# Interface edits in a nanobody designed against Actinodefensin-associated protein B

The starting design was a nanobody modelled against the β-strands of Actinodefensin-associated protein B, with its CDR3 loop reaching toward a neighbouring helix. All structures and changes in binding described here were computational predictions, and none was measured experimentally.

Target sequence: MTAPARNPSGRFVLGPRVRLTWLPFGGAVLLNEKTLALAECVEEDAAVMGRLLAGERPDPGDPDVRRVVRDLLTSQWLVVTDEAK

Starting nanobody: EVQLVESGGGLVQPGGSLRLSCAASGFTFSSYFMSWVRQAPGKGLEWIGVILRLGLAMYNPSLKSLVTISRDNSKNTLYLQMNSLRAEDTATYYCARALTGLLGGGKEGFDIWGQGTTVTVSS

Predicted structure:
Amino acid sequence: MTAPARNPSGRFVLGPRVRLTWLPFGGAVLLNEKTLALAECVEEDAAVMGRLLAGERPDPGDPDVRRVVRDLLTSQWLVVTDEAK
Amino acid sequence: EVQLVESGGGLVQPGGSLRLSCAASGFTFSSYFMSWVRQAPGKGLEWIGVILRLGLAMYNPSLKSLVTISRDNSKNTLYLQMNSLRAEDTATYYCARALTGLLGGGKEGFDIWGQGTTVTVSS
Repeated sequence: MTAPARNPSGRFVLGPRVRLTWLPFGGAVLLNEKTLALAECVEEDAAVMGRLLAGERPDPGDPDVRRVVRDLLTSQWLVVTDEAK
Repeated sequence: EVQLVESGGGLVQPGGSLRLSCAASGFTFSSYFMSWVRQAPGKGLEWIGVILRLGLAMYNPSLKSLVTISRDNSKNTLYLQMNSLRAEDTATYYCARALTGLLGGGKEGFDIWGQGTTVTVSS
């Protein structure tokens, strides 16, 4: 999936086989259990991700939020589910 | 030369416990995430867990109750404690150095692996 993020109607969830751990001093680590890829999220990006996972809609006017959403979706750390539909 | 050397494998009875060690050399061990991965005979690789630089670990949820990963950065050593071992835990166990990227980066998997240590769980 390479398309730019849009404000989806579903909710953000972790991608298939993706594990997340929050760091005690801020930030997070994501792991894909299948590919063994690892990503470190700095504190600001982890906070955006946390709000997305909690069901907040991303602010389309904030370029940092747009970048975080794009990166999370294009690397499939998060996906949008149609669960609410 | 970057090396990882596992030890502590062997024959163990079902229900038993075993602690594996991984000695690291040739790189700044404390700067890397490290991982344990296993491969049962005739099977693919199964990730066990990854341990972050300061000792926080993430586990494969199917194995979480059976394993504990720890590290001693002063001794450049990674550990895997396994308890309540079953025949299906028979495998070669590898330690691996993890590559990490920033969010949106394309880093993949584990770049340096040990040769593995074999654990056989048998009556």

Residues are numbered sequentially along each chain, not by an antibody scheme. In CDR3, G101, L103 and G109 formed backbone hydrogen bonds along the target strand running from L36 to E40. Binder T100 hydrogen-bonded to target E40, and binder R53 formed a salt bridge with it. The nanobody's F33, W47, L52 and M58 covered the adjoining surface, including target V29, L31 and L38. Each variant was made by editing the nanobody that was then the running best, and was compared with it.

## CDR2 and the CDR3 backbone

The first variant combined M58T and G101L. M58 had rested on target R19, L20, T21 and V29, while G101 paired with the backbone of target L38 and E40. It ranked lower than the start. No reliable pose emerged, so contacts could not explain the decline.

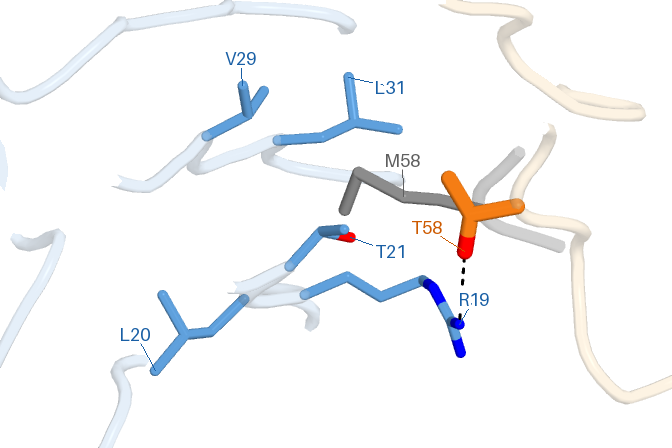
M58T near target R19, T21 and V29, with the old side chain in gray, the new one in orange and target residues in blue. Throughout, dashed lines are the polar contacts of just the one model drawn; some don't hold up in repeat predictions, and the text doesn't count them.

R53K and G101I altered the salt-bridge partner of target E40 and the same strand-pairing glycine. The ranking stayed about level, and the start remained the running best. This variant could not be placed with confidence either.

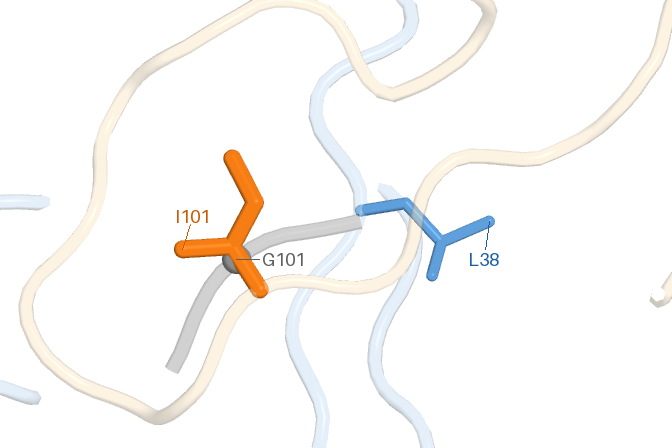
G101I beside target L38.

Next came L102T, G106P and G109P. L102 had grazed target A39 and E40, G106 had no lasting contact, and G109 bonded to the backbone of target L36. The variant came out far ahead in the prediction, and all three edits were carried forward. P109 now lay against target L36, while binder L103 gained a backbone hydrogen bond to target S75. T102 made only faint contacts and P106 no steady ones. The prolines may have stiffened the loop in a useful shape, although no edit was isolated.

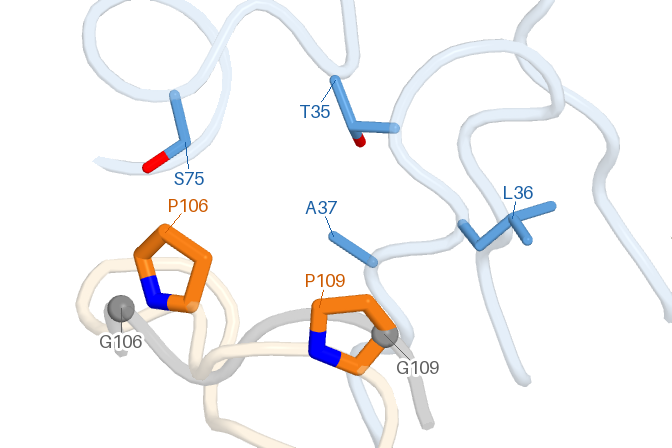
G109P and G106P with target T35, L36, A37 and S75.

T100S and P109N replaced a threonine lying on target L38 and E40 and the proline on target L36. The pair ranked far lower. S100 kept the threonine's contacts, including its hydrogen bond, but N109 scarcely reached target L36. Reduced nonpolar packing may have contributed.

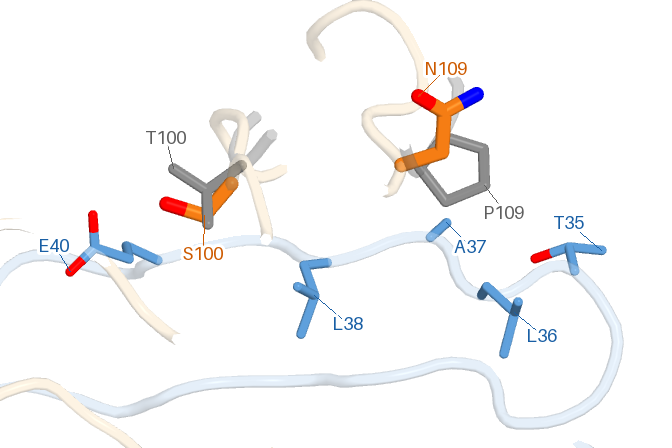
T100S and P109N with target L36, L38 and E40.

## The strand surface and the pocket beside the helix

Another variant carried L52I, L103N and G104S. L52 had contacted target V29, L103 sat against target C41 and L72, and G104 skimmed target D71 and S75. By the model, it was far less likely to bind. I52 made only marginal contact, N103 lost the leucine's packing, and binder T100 let go of target E40. A polar amide was probably ill suited to the nonpolar pocket.

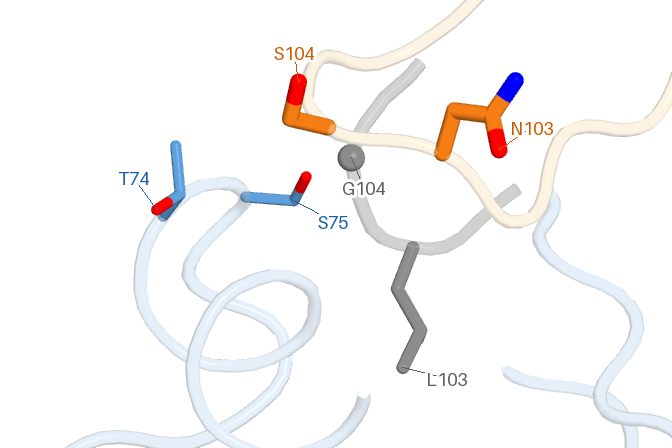
L103N and G104S near target T74 and S75, with the old binder laid onto the new pose.

F33I, A98E and P106N followed. The F33 ring had covered target V29, L38 and E40, whereas A98 only brushed target L38 and P106 had no stable partner. This combination fell far behind in the prediction and gave no dependable pose. Losing the ring or placing a charge beside a leucine could have been responsible.

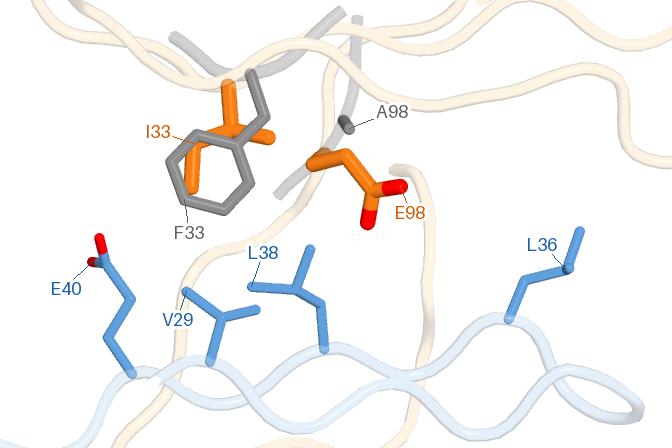
F33I and A98E with target V29, L36, L38 and E40.

A98Q, G101N, L103A and G104N changed the strand-pairing glycine, the pocket leucine and two residues in light contact with the target. The result ranked far below the running best. Although Q98 gained a hydrogen bond to the backbone of target L36, N101 lost the backbone bond to target E40, and A103 no longer reached target C41 or L72. Alanine was plausibly too short for the pocket.

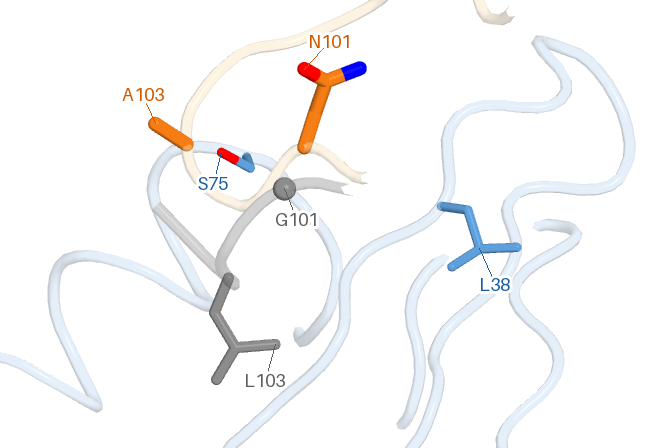
L103A and G101N with target L38 and S75, with the old binder laid onto the new pose.

F33R, L99V, L103H and K107D again replaced the ring over target V29 and the pocket leucine. L99 had grazed target L38, and K107 had no persistent contact. The model judged binding far less likely and settled on no clear pose. Polar side chains at two hydrophobic contacts were a possible cause.

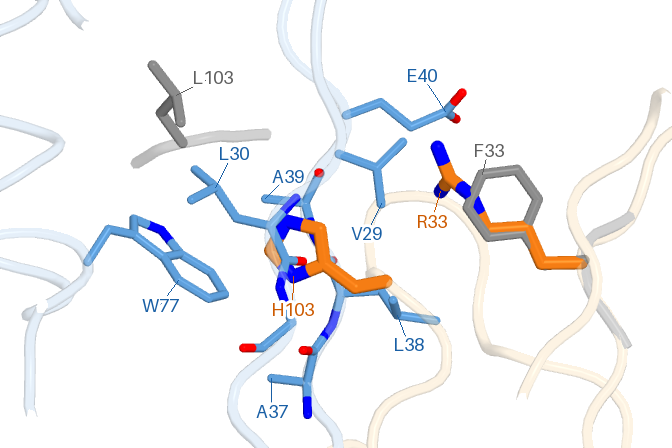
L103H and F33R near target V29, L38, E40 and W77, with the variant laid onto the earlier design's pose.

L56E, A98N, T100V and E108S were then made together. L56 had lain on target T21, A98 near target L38, and T100 on target L38 and E40, while E108 had no steady partner. This variant ranked higher and became the running best. V100 gave up the hydrogen bond but packed along target L38, A39 and E40, and N98 settled against target L38. E56 touched the target only lightly, and S108 made no regular contact. Closer packing on the strand may have helped, though the credit could not be divided.

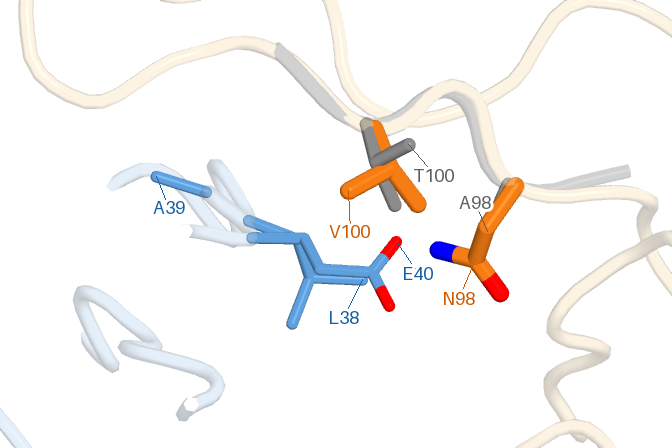
T100V and A98N with target L38, A39 and E40.

## The CDR3 tip and its flanking contacts

Y59D, L103M and P109H affected, respectively, a backbone hydrogen bond to target R19, the pocket contact, and packing on target L36. The variant came out far behind in the prediction. M103 actually reached further, to target D45, V68 and D71. However, D59 lost its bond, H109 left target L36, and binder G101 lost its pairing with target L38. These losses may have outweighed any benefit of methionine.

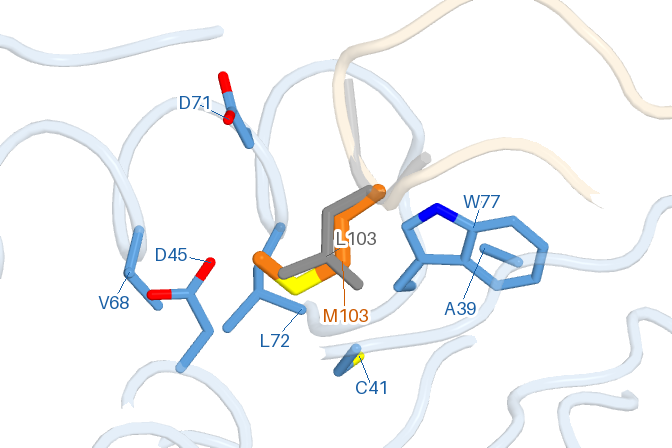
L103M among target C41, D45, V68, D71 and L72.

L52V and G104H shortened the leucine on target V29 and enlarged the glycine near target D71 and S75. The ranking dropped. H104 formed hydrogen bonds with both helix residues, while V52 shifted to target L23. Leaving target V29 may have cost more than the new bonds returned.

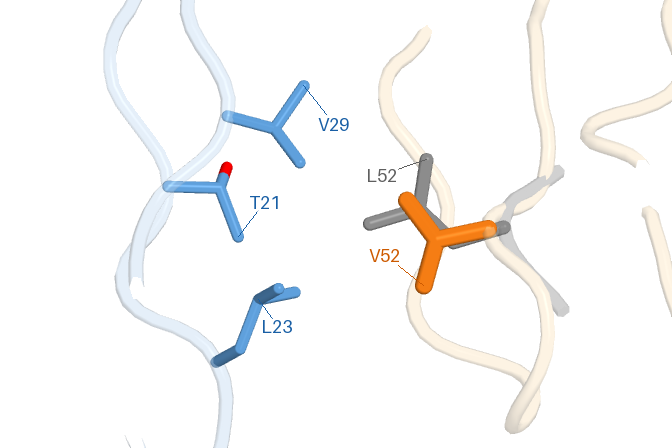
L52V with target T21, L23 and V29.

L103I and P109G reshaped the residue against target C41 and L72 and removed the proline on target L36. By the model, this variant was more likely to bind, and both edits were kept. I103 retained the leucine's contacts and added packing on target V68, D71 and W77. G109 had no steady contact, but binder P106 now met target S75 and W77, and binder K107 paired with the backbone of target L38. A better-filled pocket and a resettled loop were both plausible explanations.

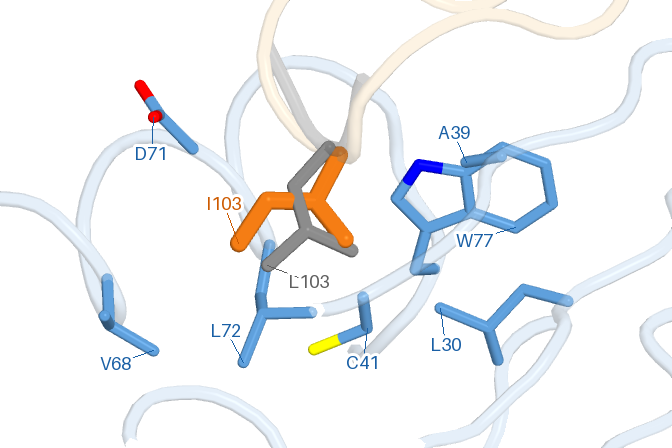
L103I among target C41, V68, D71, L72 and W77.

F33I, T102G, I103L and G104S changed the ring on target V29, the pocket isoleucine and its two lightly engaged neighbours. The set ranked far lower. I33 lost target V29, and L103 gave up packing on target V68, D71 and W77, although S104 picked up D71. Looser hydrophobic contact at both sites was the likely cost.

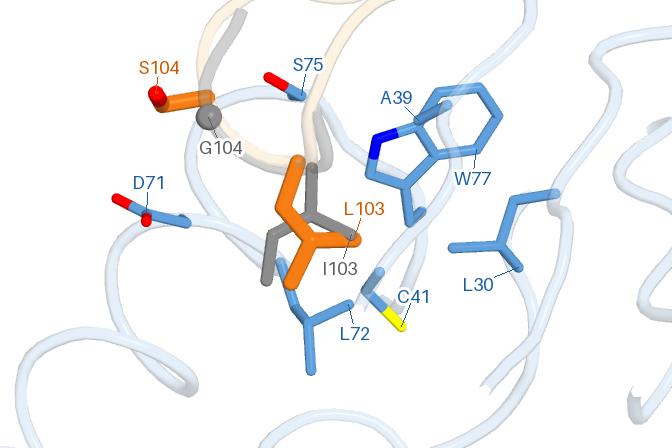
I103L and G104S with target C41, D71, L72, S75 and W77.

## The strand edge and CDR2

L52I and G101R revisited the contact with target V29 and the backbone pairing with target L38 and E40. Binding became far less likely in the prediction. I52 only skimmed target L23 and V29, binder R101 and K107 both lost their bonds to target L38, and binder P106 left target S75 and W77. The long arginine may have displaced the loop.

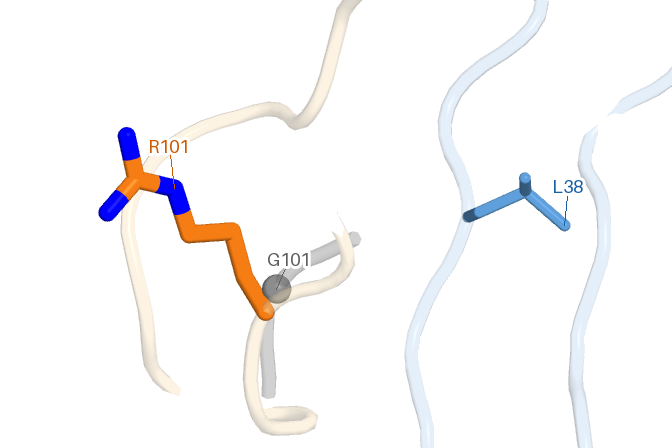
G101R beside target L38.

R53Y, G101M, P106W and S108W replaced the salt bridge to target E40, the pairing glycine, the proline on target S75 and W77, and a serine bonded to the backbone of target T35 and A37. This variant ranked far below the running best. With no trustworthy pose, crowding by the larger side chains remained a conjecture.

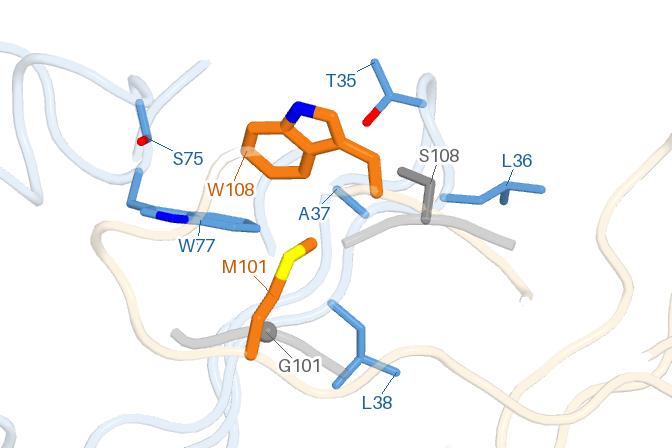
G101M and S108W with target T35, A37, L38 and W77.

M58Y, Y59E, G101S and T102Q altered the methionine on target L31, the pairing glycine, and residues grazing target R19 and E33 (Y59) or A39 and E40 (T102). The prediction put it far behind. Y58 moved to target R19, S101 lost the bond to target L38, and binder L52 left target V29. Even a small side chain at 101 may have disturbed the pairing, though the other edits confounded this reading.

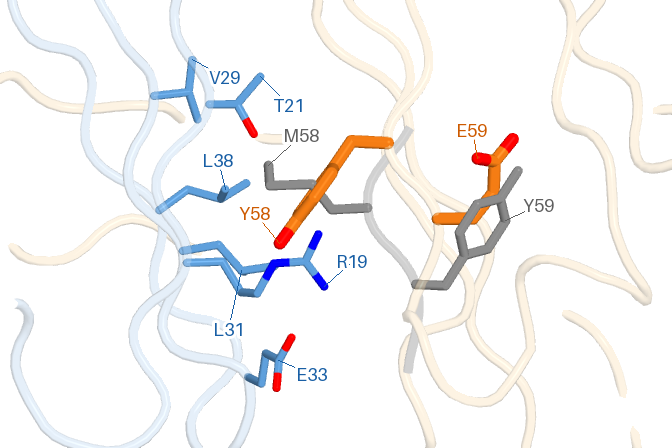
M58Y and Y59E with target R19, V29, L31 and E33.

## What the target favored

The best design overall was the variant that introduced L103I and P109G. It ranked far above the start and had a confidently predicted interface. Its net edits were L56E, A98N, T100V, L102T, L103I, G106P and E108S, with position 109 back at glycine.

Final nanobody: EVQLVESGGGLVQPGGSLRLSCAASGFTFSSYFMSWVRQAPGKGLEWIGVILRLGEAMYNPSLKSLVTISRDNSKNTLYLQMNSLRAEDTATYYCARNLVGTIGGPKSGFDIWGQGTTVTVSS

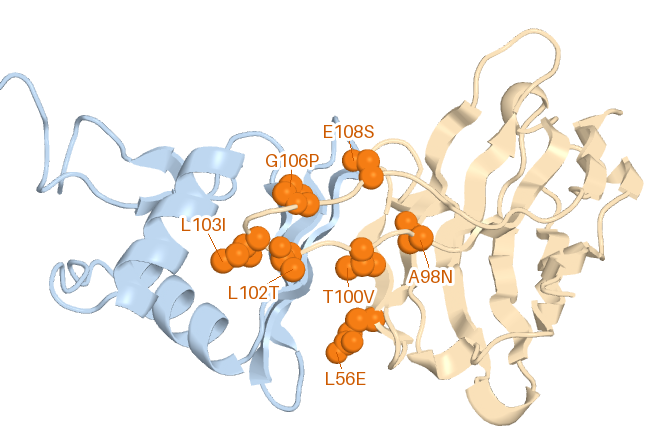
The final complex, with the target in pale blue, the binder in pale orange and side chains that differ from the start as orange spheres.

The predictions favored a CDR3 that paired with the target's strand and filled the adjacent pocket. In the best design, binder G101 and K107 supplied backbone bonds to that strand, S108 bonded to the backbone of target T35 and A37, and N98 and V100 packed against target L38. Position 103 called for a branched hydrophobic side chain, with isoleucine fitting among target C41, V68, L72 and W77 and binder P106 lying alongside. Outside CDR3, the favored design kept aromatic F33 and aliphatic L52 on target V29, nonpolar W47 and M58 on target L31, and positively charged R53 against target E40.

The predictions argued against small or polar residues at binder position 103 and against replacing F33 or L52. No variant that replaced G101 came out ahead, although one held level. Added contacts alone did not ensure a higher rank, and because every variant combined edits, these preferences remained inferences about individual positions.